# Substitutions in a minibinder against RuvC

The target was the bacterial crossover junction endodeoxyribonuclease RuvC.

Target sequence: MVSVRILGLDPGLRCTGWGLLSCNNGDVTPQAWGHIKPPVSAPLAARLSFLFHELSHCLRQHTPEKVALEMTLVGGGKKDSLKLAFARGVCLAALGTAQCPVYEYEPTHVKKMLVGYGKASKEQMVFMIQQRLSIKSALTADEADALALALTHIYTVEYL

Starting binder sequence: MIEFTAEIDPKDKNVIKMTLRIGDSEYTARIQFSPDYLKSLSDGDKSEKELRKKIVEAYSKHFLEYVLN

Backbone model:
């Protein structure tokens, strides 16, 4: 019997969500989840440094074997896209330092897999993740998106 | 002024909240464990209460090292 630990990661400079799932012969169980919130009032370098250090600690503590990351589809304002790219880059640096294999998934693919359409409200994503993983506690949207990425990876790659 | 706290949520023993305050800036992080995962991390003879204390202490050490760098 082989179990695999998959970390889902939803980078964001205001809030980065993460979620750890274990898959054992198709049996998916949630292990831990959380988020990292550098304040908007801090200098960018300090915000990125905090994100890097917190994610690096998370990787050392939980030792995921694979990471599922949201695929970036650039859109919206240039400034918002840059800040997302900064946060994503810092996350990739931490993942690379930890030598974690990274798999990317489109947001619309994740939503289709969970709710049957490519568009879903934040509330719908939270509800579906809570149902699929039997999570009874409160769950933030960022945490739910991260867990959804890990779940998508499992259903795409590890379901054999 | 630099303040750091890491504490178990009084309403949910499986939630740890971390806060680092530097001046007017507040950095936060939160982790929630499933009960089964938390039990799996115990070292045989240790209670879940002692394990939670060790996790809080590890985060406190991590944040202290971050501020000192």
């Amino acid at each position: 019997m082989v179990s695999v630990r998959i970390l889902g990661l939803d980078p964001g400079l205001r809030c980065t969500g993460w979620g750890l799932l274990s898959c054992n012969n198709g049996d998916v169980t949630p292990q831990a989840w959380g988020h990292i919130k550098p304040p908007v009032s801090a200098p960018l370098a300090a915000r990125l440094s905090f994100l890097f250090h917190e994610l690096s600690h998370c990787l050392r503590q939980h030792t995921p074997e694979k990471v599922a990351l949201e695929m970036t589809l650039v859109g919206g304002g240039k400034k918002d896209s840059l800040k997302l790219a900064f946060a994503r880059g810092v996350c990739l640096a931490a993942l690379g330092t930890a030598q974690c294999p990274v798999y990317e998934y489109e947001p619309t693919h994740v939503k289709k897999m969970l709710v049957g359409y490519g568009k879903a409200s934040k509330e719908q994503m939270v509800f579906m993740i809570q149902q699929r993983l039997s999570i009874k506690s409160a769950l933030t949207a960022d945490e739910a998106d991260a867990l959804a990425l890990a779940l998508t990876h499992i259903y795409t790659v590890e379901y054999l | 002024m630099i303040e750091f706290t890491a504490e178990i949520d009084p309403k949910d023993k499986n939630v740890i909240k971390m806060t680092l305050r530097i001046g007017d800036s507040e950095y936060t992080a939160r982790i929630q464990f499933s009960p089964d995962y938390l039990k799996s991390l115990s070292d045989g003879d240790k209670s879940e209460k002692e394990l939670r204390k060790k996790i809080v202490e590890a985060y406190s050490k991590h944040f202290l090292e971050y501020v000192l760098n």

All structures and binding outcomes here were computed, and none was checked by experiment.

## E26N/S34Q/Y59F

Binder E26 grazed target K37 and P39, loop residue S34 hydrogen-bonded to the backbone of target P30 and Q31, and helical Y59 met target H57 and Q61. Predicted affinity fell sharply, so the starting design remained the running best. No reliable binding pose emerged, leaving the cause unresolved.

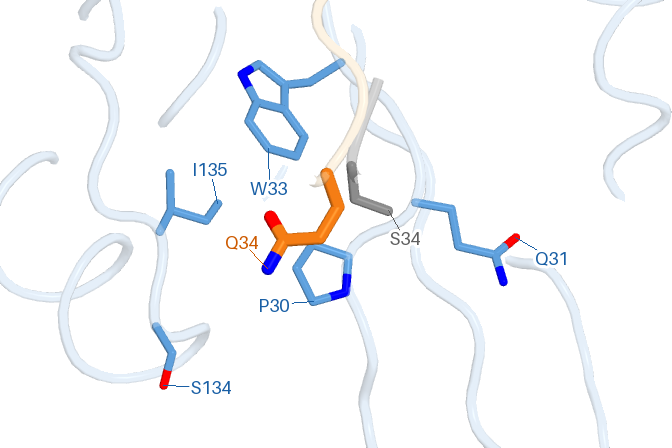
S34Q near target P30, Q31 and W33, with the old side chain gray, the new one orange and target residues blue. The close-ups each come from a single predicted structure, whose polar contacts are dashed; the text counts only contacts that most of the models share.

## S25D/R30E/Q32H

All three positions lay on the binder's third strand. S25 hydrogen-bonded to target S41, R30 formed a salt bridge with target E143, and Q32 hydrogen-bonded to target S137.

The modelled interaction got stronger, and this candidate became the running best. D25 kept its hydrogen bond, while E30 and H32 preserved backbone pairing with target H35 and W33. The contacts did not explain the gain, since the S137 bond vanished and E30 put like charge near E143.

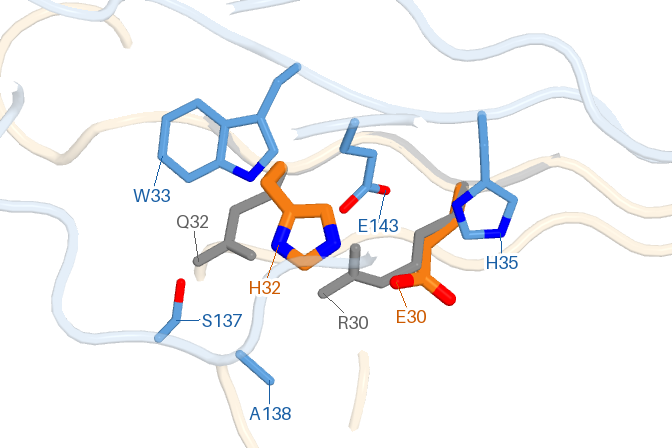
R30E and Q32H near target W33, H35, S137 and E143.

## M18H/Y59A/H62Y

M18, on the binder's second strand, had no lasting target contact. On its second helix, Y59 and H62 leaned against target H57, and H62 hydrogen-bonded to target E54.

Predicted affinity rose greatly, and these substitutions were carried forward too. H18 took over hydrogen bonding to E54, A59 still touched H57, and Y62 lay against target H53, H57 and R60, hydrogen-bonding to H53. The set probably fitted this polar target helix better, though no substitution could be credited alone.

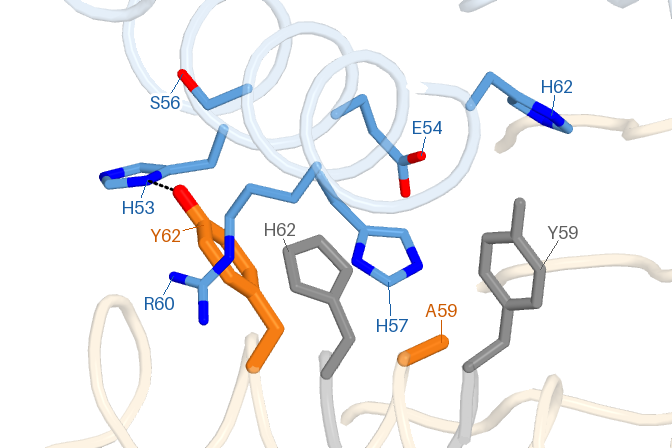
H62Y and Y59A near target H53, E54, H57 and R60.

## I31A/D36E/K54A

Binder strand residue I31 rested against target W18, whereas helical D36 and K54 had no steady partners. The candidate scored level with the running best, which was retained. A31 still reached W18, suggesting that a large side chain was unnecessary there.

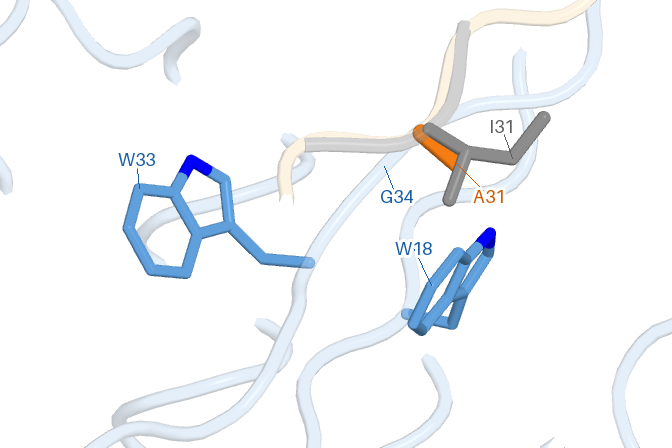
I31A near target W18, W33 and G34.

## F33Y/S34E/S60T

Binder F33 touched target H62, S34 hydrogen-bonded to target P30 and Q31, and S60 made no lasting contact. The set was predicted to be harmless but brought no gain. Y33 still met H62, and E34 kept backbone pairing with Q31, perhaps the more important part of that loop's contribution.

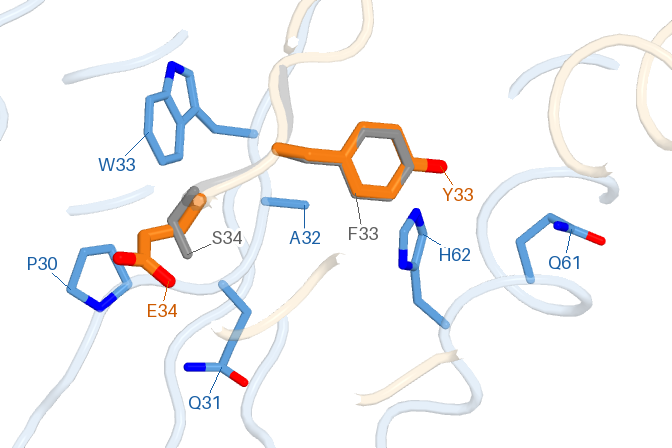
S34E and F33Y near target P30, Q31, W33 and H62.

## E30G/Y37F/F63I

Binder E30 lay against target H35. Y37, on the first helix, contacted target L20, Q31 and A32 and hydrogen-bonded to target H62, while F63 covered target F50, H53 and E54.

The modelled interaction got much weaker. G30 kept only backbone pairing, F37 lost the hydrogen bond and the L20 contact, and I63 scarcely reached the target helix. Lost aromatic packing at 63 was one plausible cause, and glycine may also have loosened the strand.

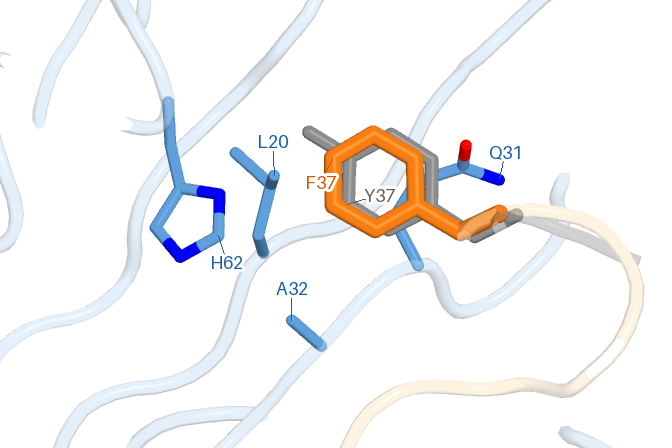
Y37F near target L20, Q31, A32 and H62.

## D25A/S34E/K46L

Binder D25 hydrogen-bonded to target S41, S34 bonded to target P30 and Q31, and loop residue K46 had no steady partner. Predicted affinity was essentially unchanged. A25 only brushed the target loop, so the S41 bond appeared dispensable, and E34 again preserved backbone pairing.

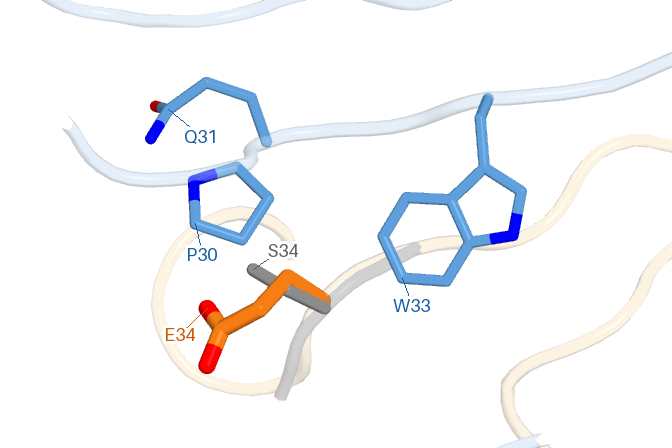
S34E near target P30, Q31 and W33.

## H18Y/L20M/Y66A

Binder H18 hydrogen-bonded to target E54, L20 sat against target F50, and helical Y66 hydrogen-bonded to target R60. This candidate scored far below the running best. Y18 and A66 lost those bonds, and although M20 still met F50, binder F63 no longer did. Either the polar losses or the disturbed packing could have been responsible.

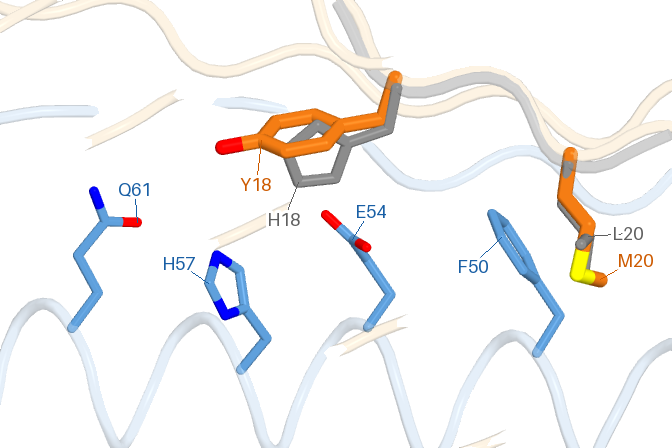
H18Y and L20M near target F50, E54 and H57.

## E26K/Y37H/Y66W

Binder E26 skimmed target K37 and P39, Y37 filled the patch around target L20 and H62, and Y66 bonded to target R60. The modelled interaction held steady. K26 remained peripheral and H37 touched only target Q31. W66 spread over target S49, F50 and H53, hydrogen-bonding to H53, which may have offset the losses.

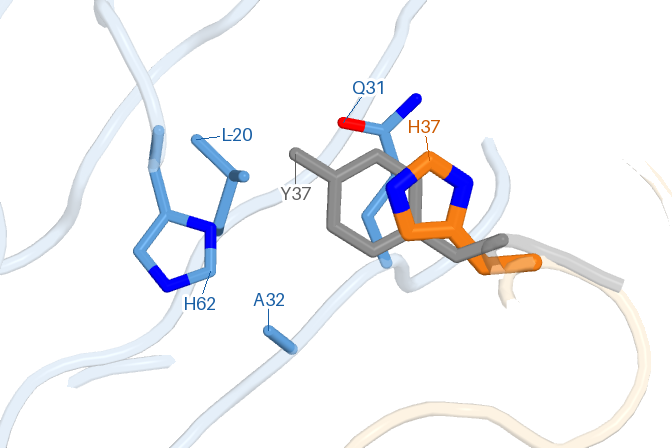
Y37H near target L20, Q31, A32 and H62.

## H18R/S34E/D36E

Binder H18 bonded to target E54, S34 bonded to target P30 and Q31, and D36 had no lasting contact. Together the substitutions were predicted to be very harmful.

R18 formed a salt bridge with E54, but binder A59, Y62 and F63 each lost an interaction with the target helix. Since S34E and D36E had been tolerated in other candidates, H18R was the likeliest cause, perhaps because the longer side chain disturbed its neighbours.

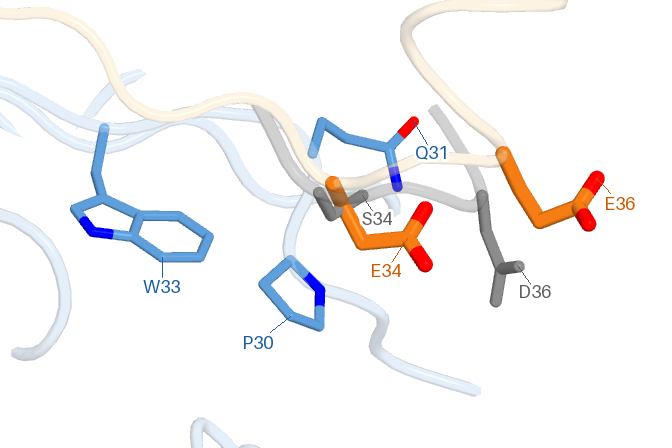
S34E and D36E near target P30, Q31 and W33.

## L20I/D25V/A58M

Binder L20 contacted target F50, D25 met target S41 and A42, and helical A58 grazed target H57. Predicted affinity dropped steeply. V25 touched target P39 instead, and M58 added nothing. I20 still reached F50, but binder F63 lost it, hinting that the side chain's shape at 20 mattered to the surrounding packing.

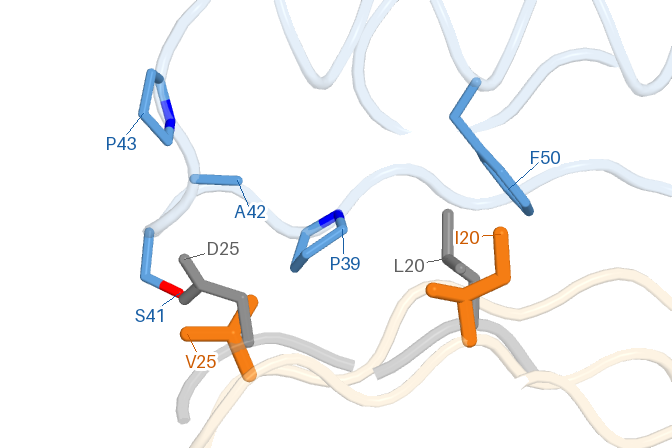
D25V and L20I near target P39, S41, A42 and F50.

## D25A/E30V/Y37F

Binder D25 and Y37 hydrogen-bonded to target S41 and H62, respectively, and E30 paired with target H35. The candidate scored about the same as the running best. Both side-chain bonds disappeared, while V30 maintained the strand pairing. Y37F was therefore unlikely to explain, by itself, the earlier decline with E30G/Y37F/F63I.

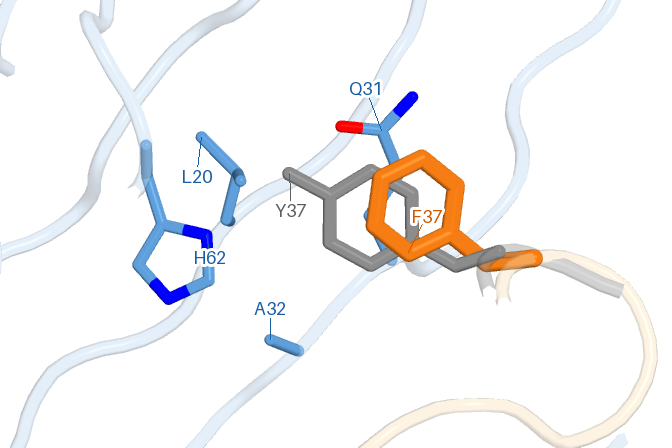
Y37F beside target L20, Q31, A32 and H62.

## Y27V/Y66H/V67H

Binder strand residue Y27 nestled among target P38, P39, A42, A46 and F50. Y66 bonded to target R60, and V67 touched target H53.

The modelled interaction weakened greatly. V27 no longer reached A42 or A46, and new hydrogen bonds from H66 to target H53 and H67 to target S49 did not compensate. Underfilling the hydrophobic site at 27 probably contributed.

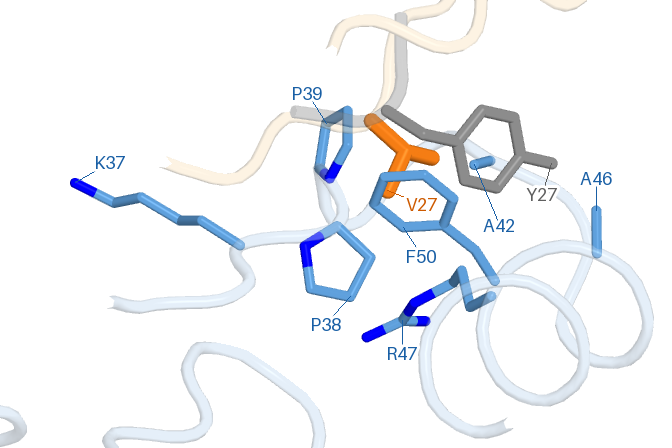
Y27V near target P38, P39, A42, A46 and F50.

## L20R/D25P/E30D

Binder L20 lay against target F50, D25 bonded to target S41, and E30 paired with target H35. Predicted affinity fell a long way. D30 gained a hydrogen bond to H35, but P25 lost the S41 bond, and with R20 beside F50, binder F63 lost that contact. Charge in a hydrophobic patch and proline in a strand were both plausible liabilities.

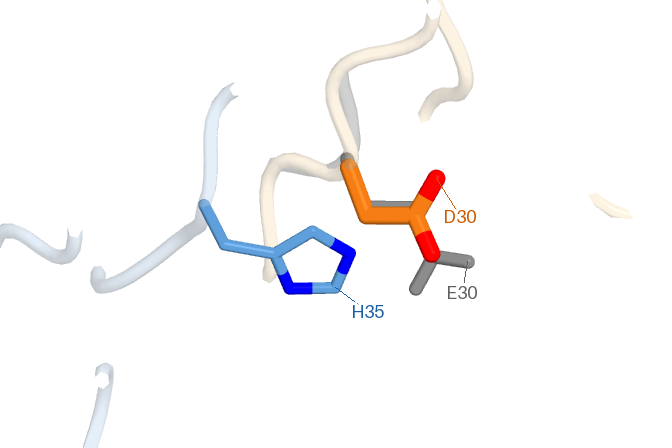
E30D beside target H35.

## D25W/F63A/V67A

Binder D25 met target S41 and A42, F63 covered target F50, H53 and E54, and V67 touched H53. The candidate scored far below the running best. W25 made extensive contact with the target loop, but A63 hardly reached H53 and A67 had no steady partner. Packing on the target helix seemed to matter more than added loop contact.

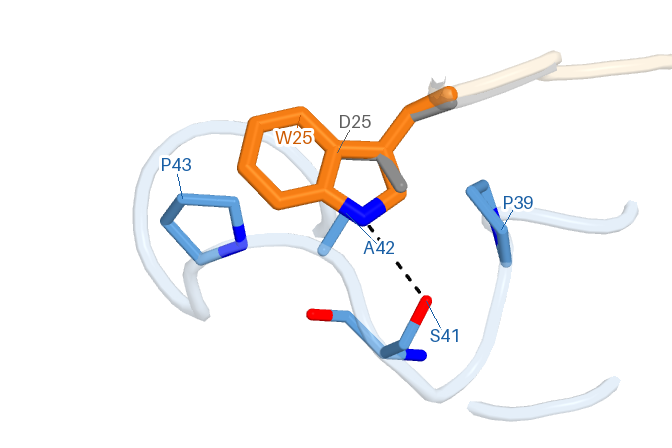
D25W near target P39, S41, A42 and P43.

## A29L/E30D/Y37F

Binder strand residue A29 sat against target I36 and E54, E30 paired with target H35, and Y37 bonded to target H62. The combination was predicted to be severely harmful, and no pose could be assigned with confidence. Leucine may have been too bulky at 29, although E30D had also appeared in another much weaker prediction.

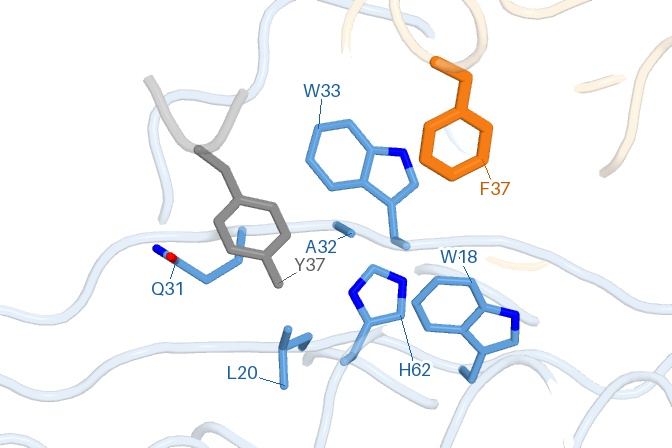
Y37F near target L20, Q31, A32 and H62, with the variant laid onto the earlier design's pose.

## D25L/T28I/E30R

Binder D25 bonded to target S41, while T28 and E30 paired through their backbones with target K37 and H35. Predicted affinity stayed about level. L25 touched target A42, and I28 and R30 preserved the pairing. Tolerance of charge reversal at 30 suggested that backbone geometry mattered more there than charge.

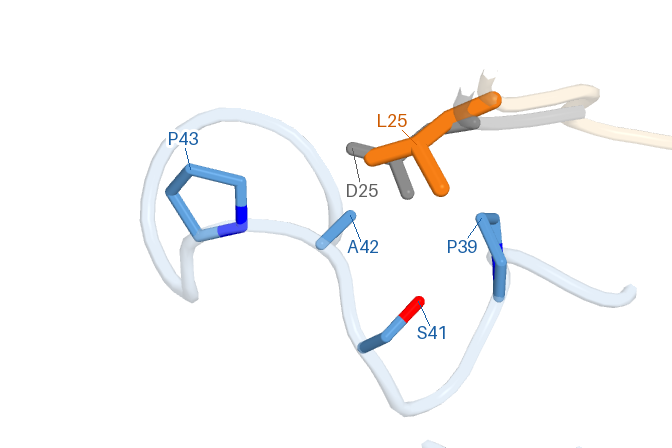
D25L near target P39, S41, A42 and P43.

## Y27W/A59R/Y66H

Binder Y27 occupied the site between target P38 and F50, A59 touched target H57, and Y66 bonded to target R60. The modelled interaction became far weaker.

W27 additionally reached target R47 and R59 formed a salt bridge with target E54, but H66 lost the R60 bond and binder F63 lost target H53. Crowding was possible, as was a penalty from Y66H, shared with an earlier low-scoring candidate.

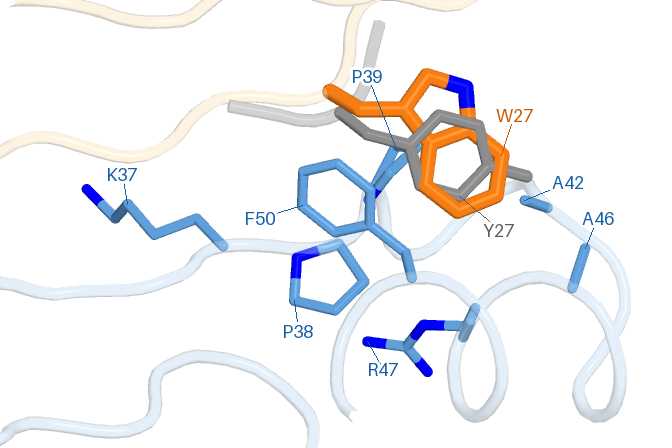
Y27W near target P38, P39, A46, R47 and F50.

## E30N/A58K/A59T

Binder E30 paired with target H35, A58 skimmed target H57, and A59 rested against it. This candidate scored below the running best. N30 kept the pairing, K58 found no steady partner, and T59 hydrogen-bonded to H57. Binder Y62, however, lost contact with target H53, which may have outweighed the new bond.

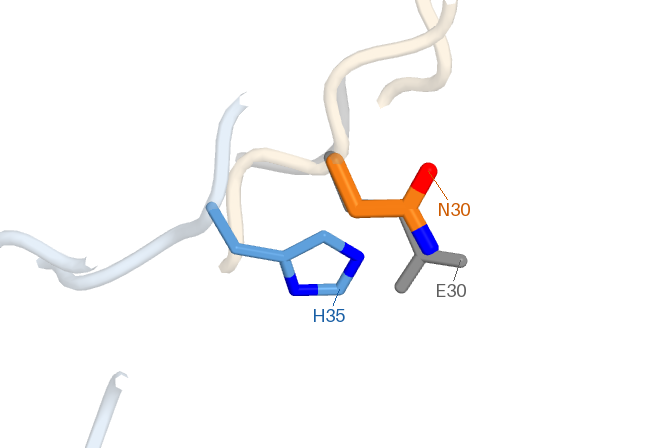
E30N beside target H35.

## The resulting design

The best design overall carried M18H/S25D/R30E/Q32H/Y59A/H62Y. It had a confidently modelled interface and scored far above the starting binder.

Final binder sequence: MIEFTAEIDPKDKNVIKHTLRIGDDEYTAEIHFSPDYLKSLSDGDKSEKELRKKIVEAASKYFLEYVLN

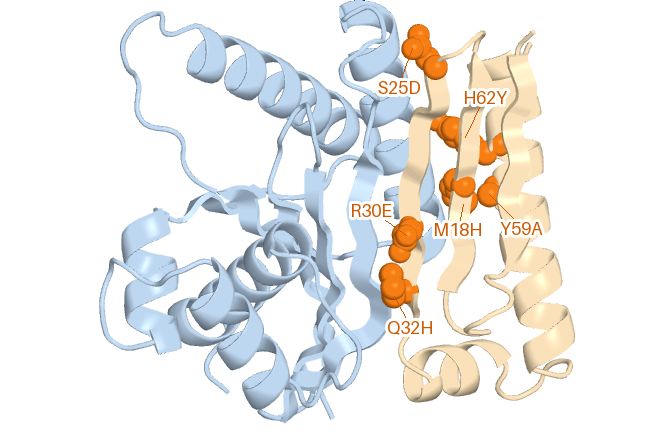
The whole final complex, with the target pale blue, the binder pale orange and side chains that differ from the start as orange spheres.

## What the predictions favored

The predictions favored a binder strand paired with target Q31 to K37 through the backbone of binder positions 28, 30, 32 and 34. Side chains at 28, 30 and 34 could vary, as could those at 25, 31, 33 and 37.

The target helix bearing F50, H53, E54, H57 and R60 appeared more selective. Binder L20, Y27 and F63 supplied hydrophobic packing around F50, while H18 and Y62 offered rings that hydrogen-bonded to E54 and H53. The best-scoring designs had alanine at binder 29 and 59 and a large aromatic, tyrosine or tryptophan, at 66.

Because substitutions came in groups, individual preferences remained inferences. The predictions argued against shrinking binder 27 or 63, replacing H18 or L20, enlarging A29, putting glycine or proline in the third strand, and adding salt bridges to target E54 at the expense of helix packing.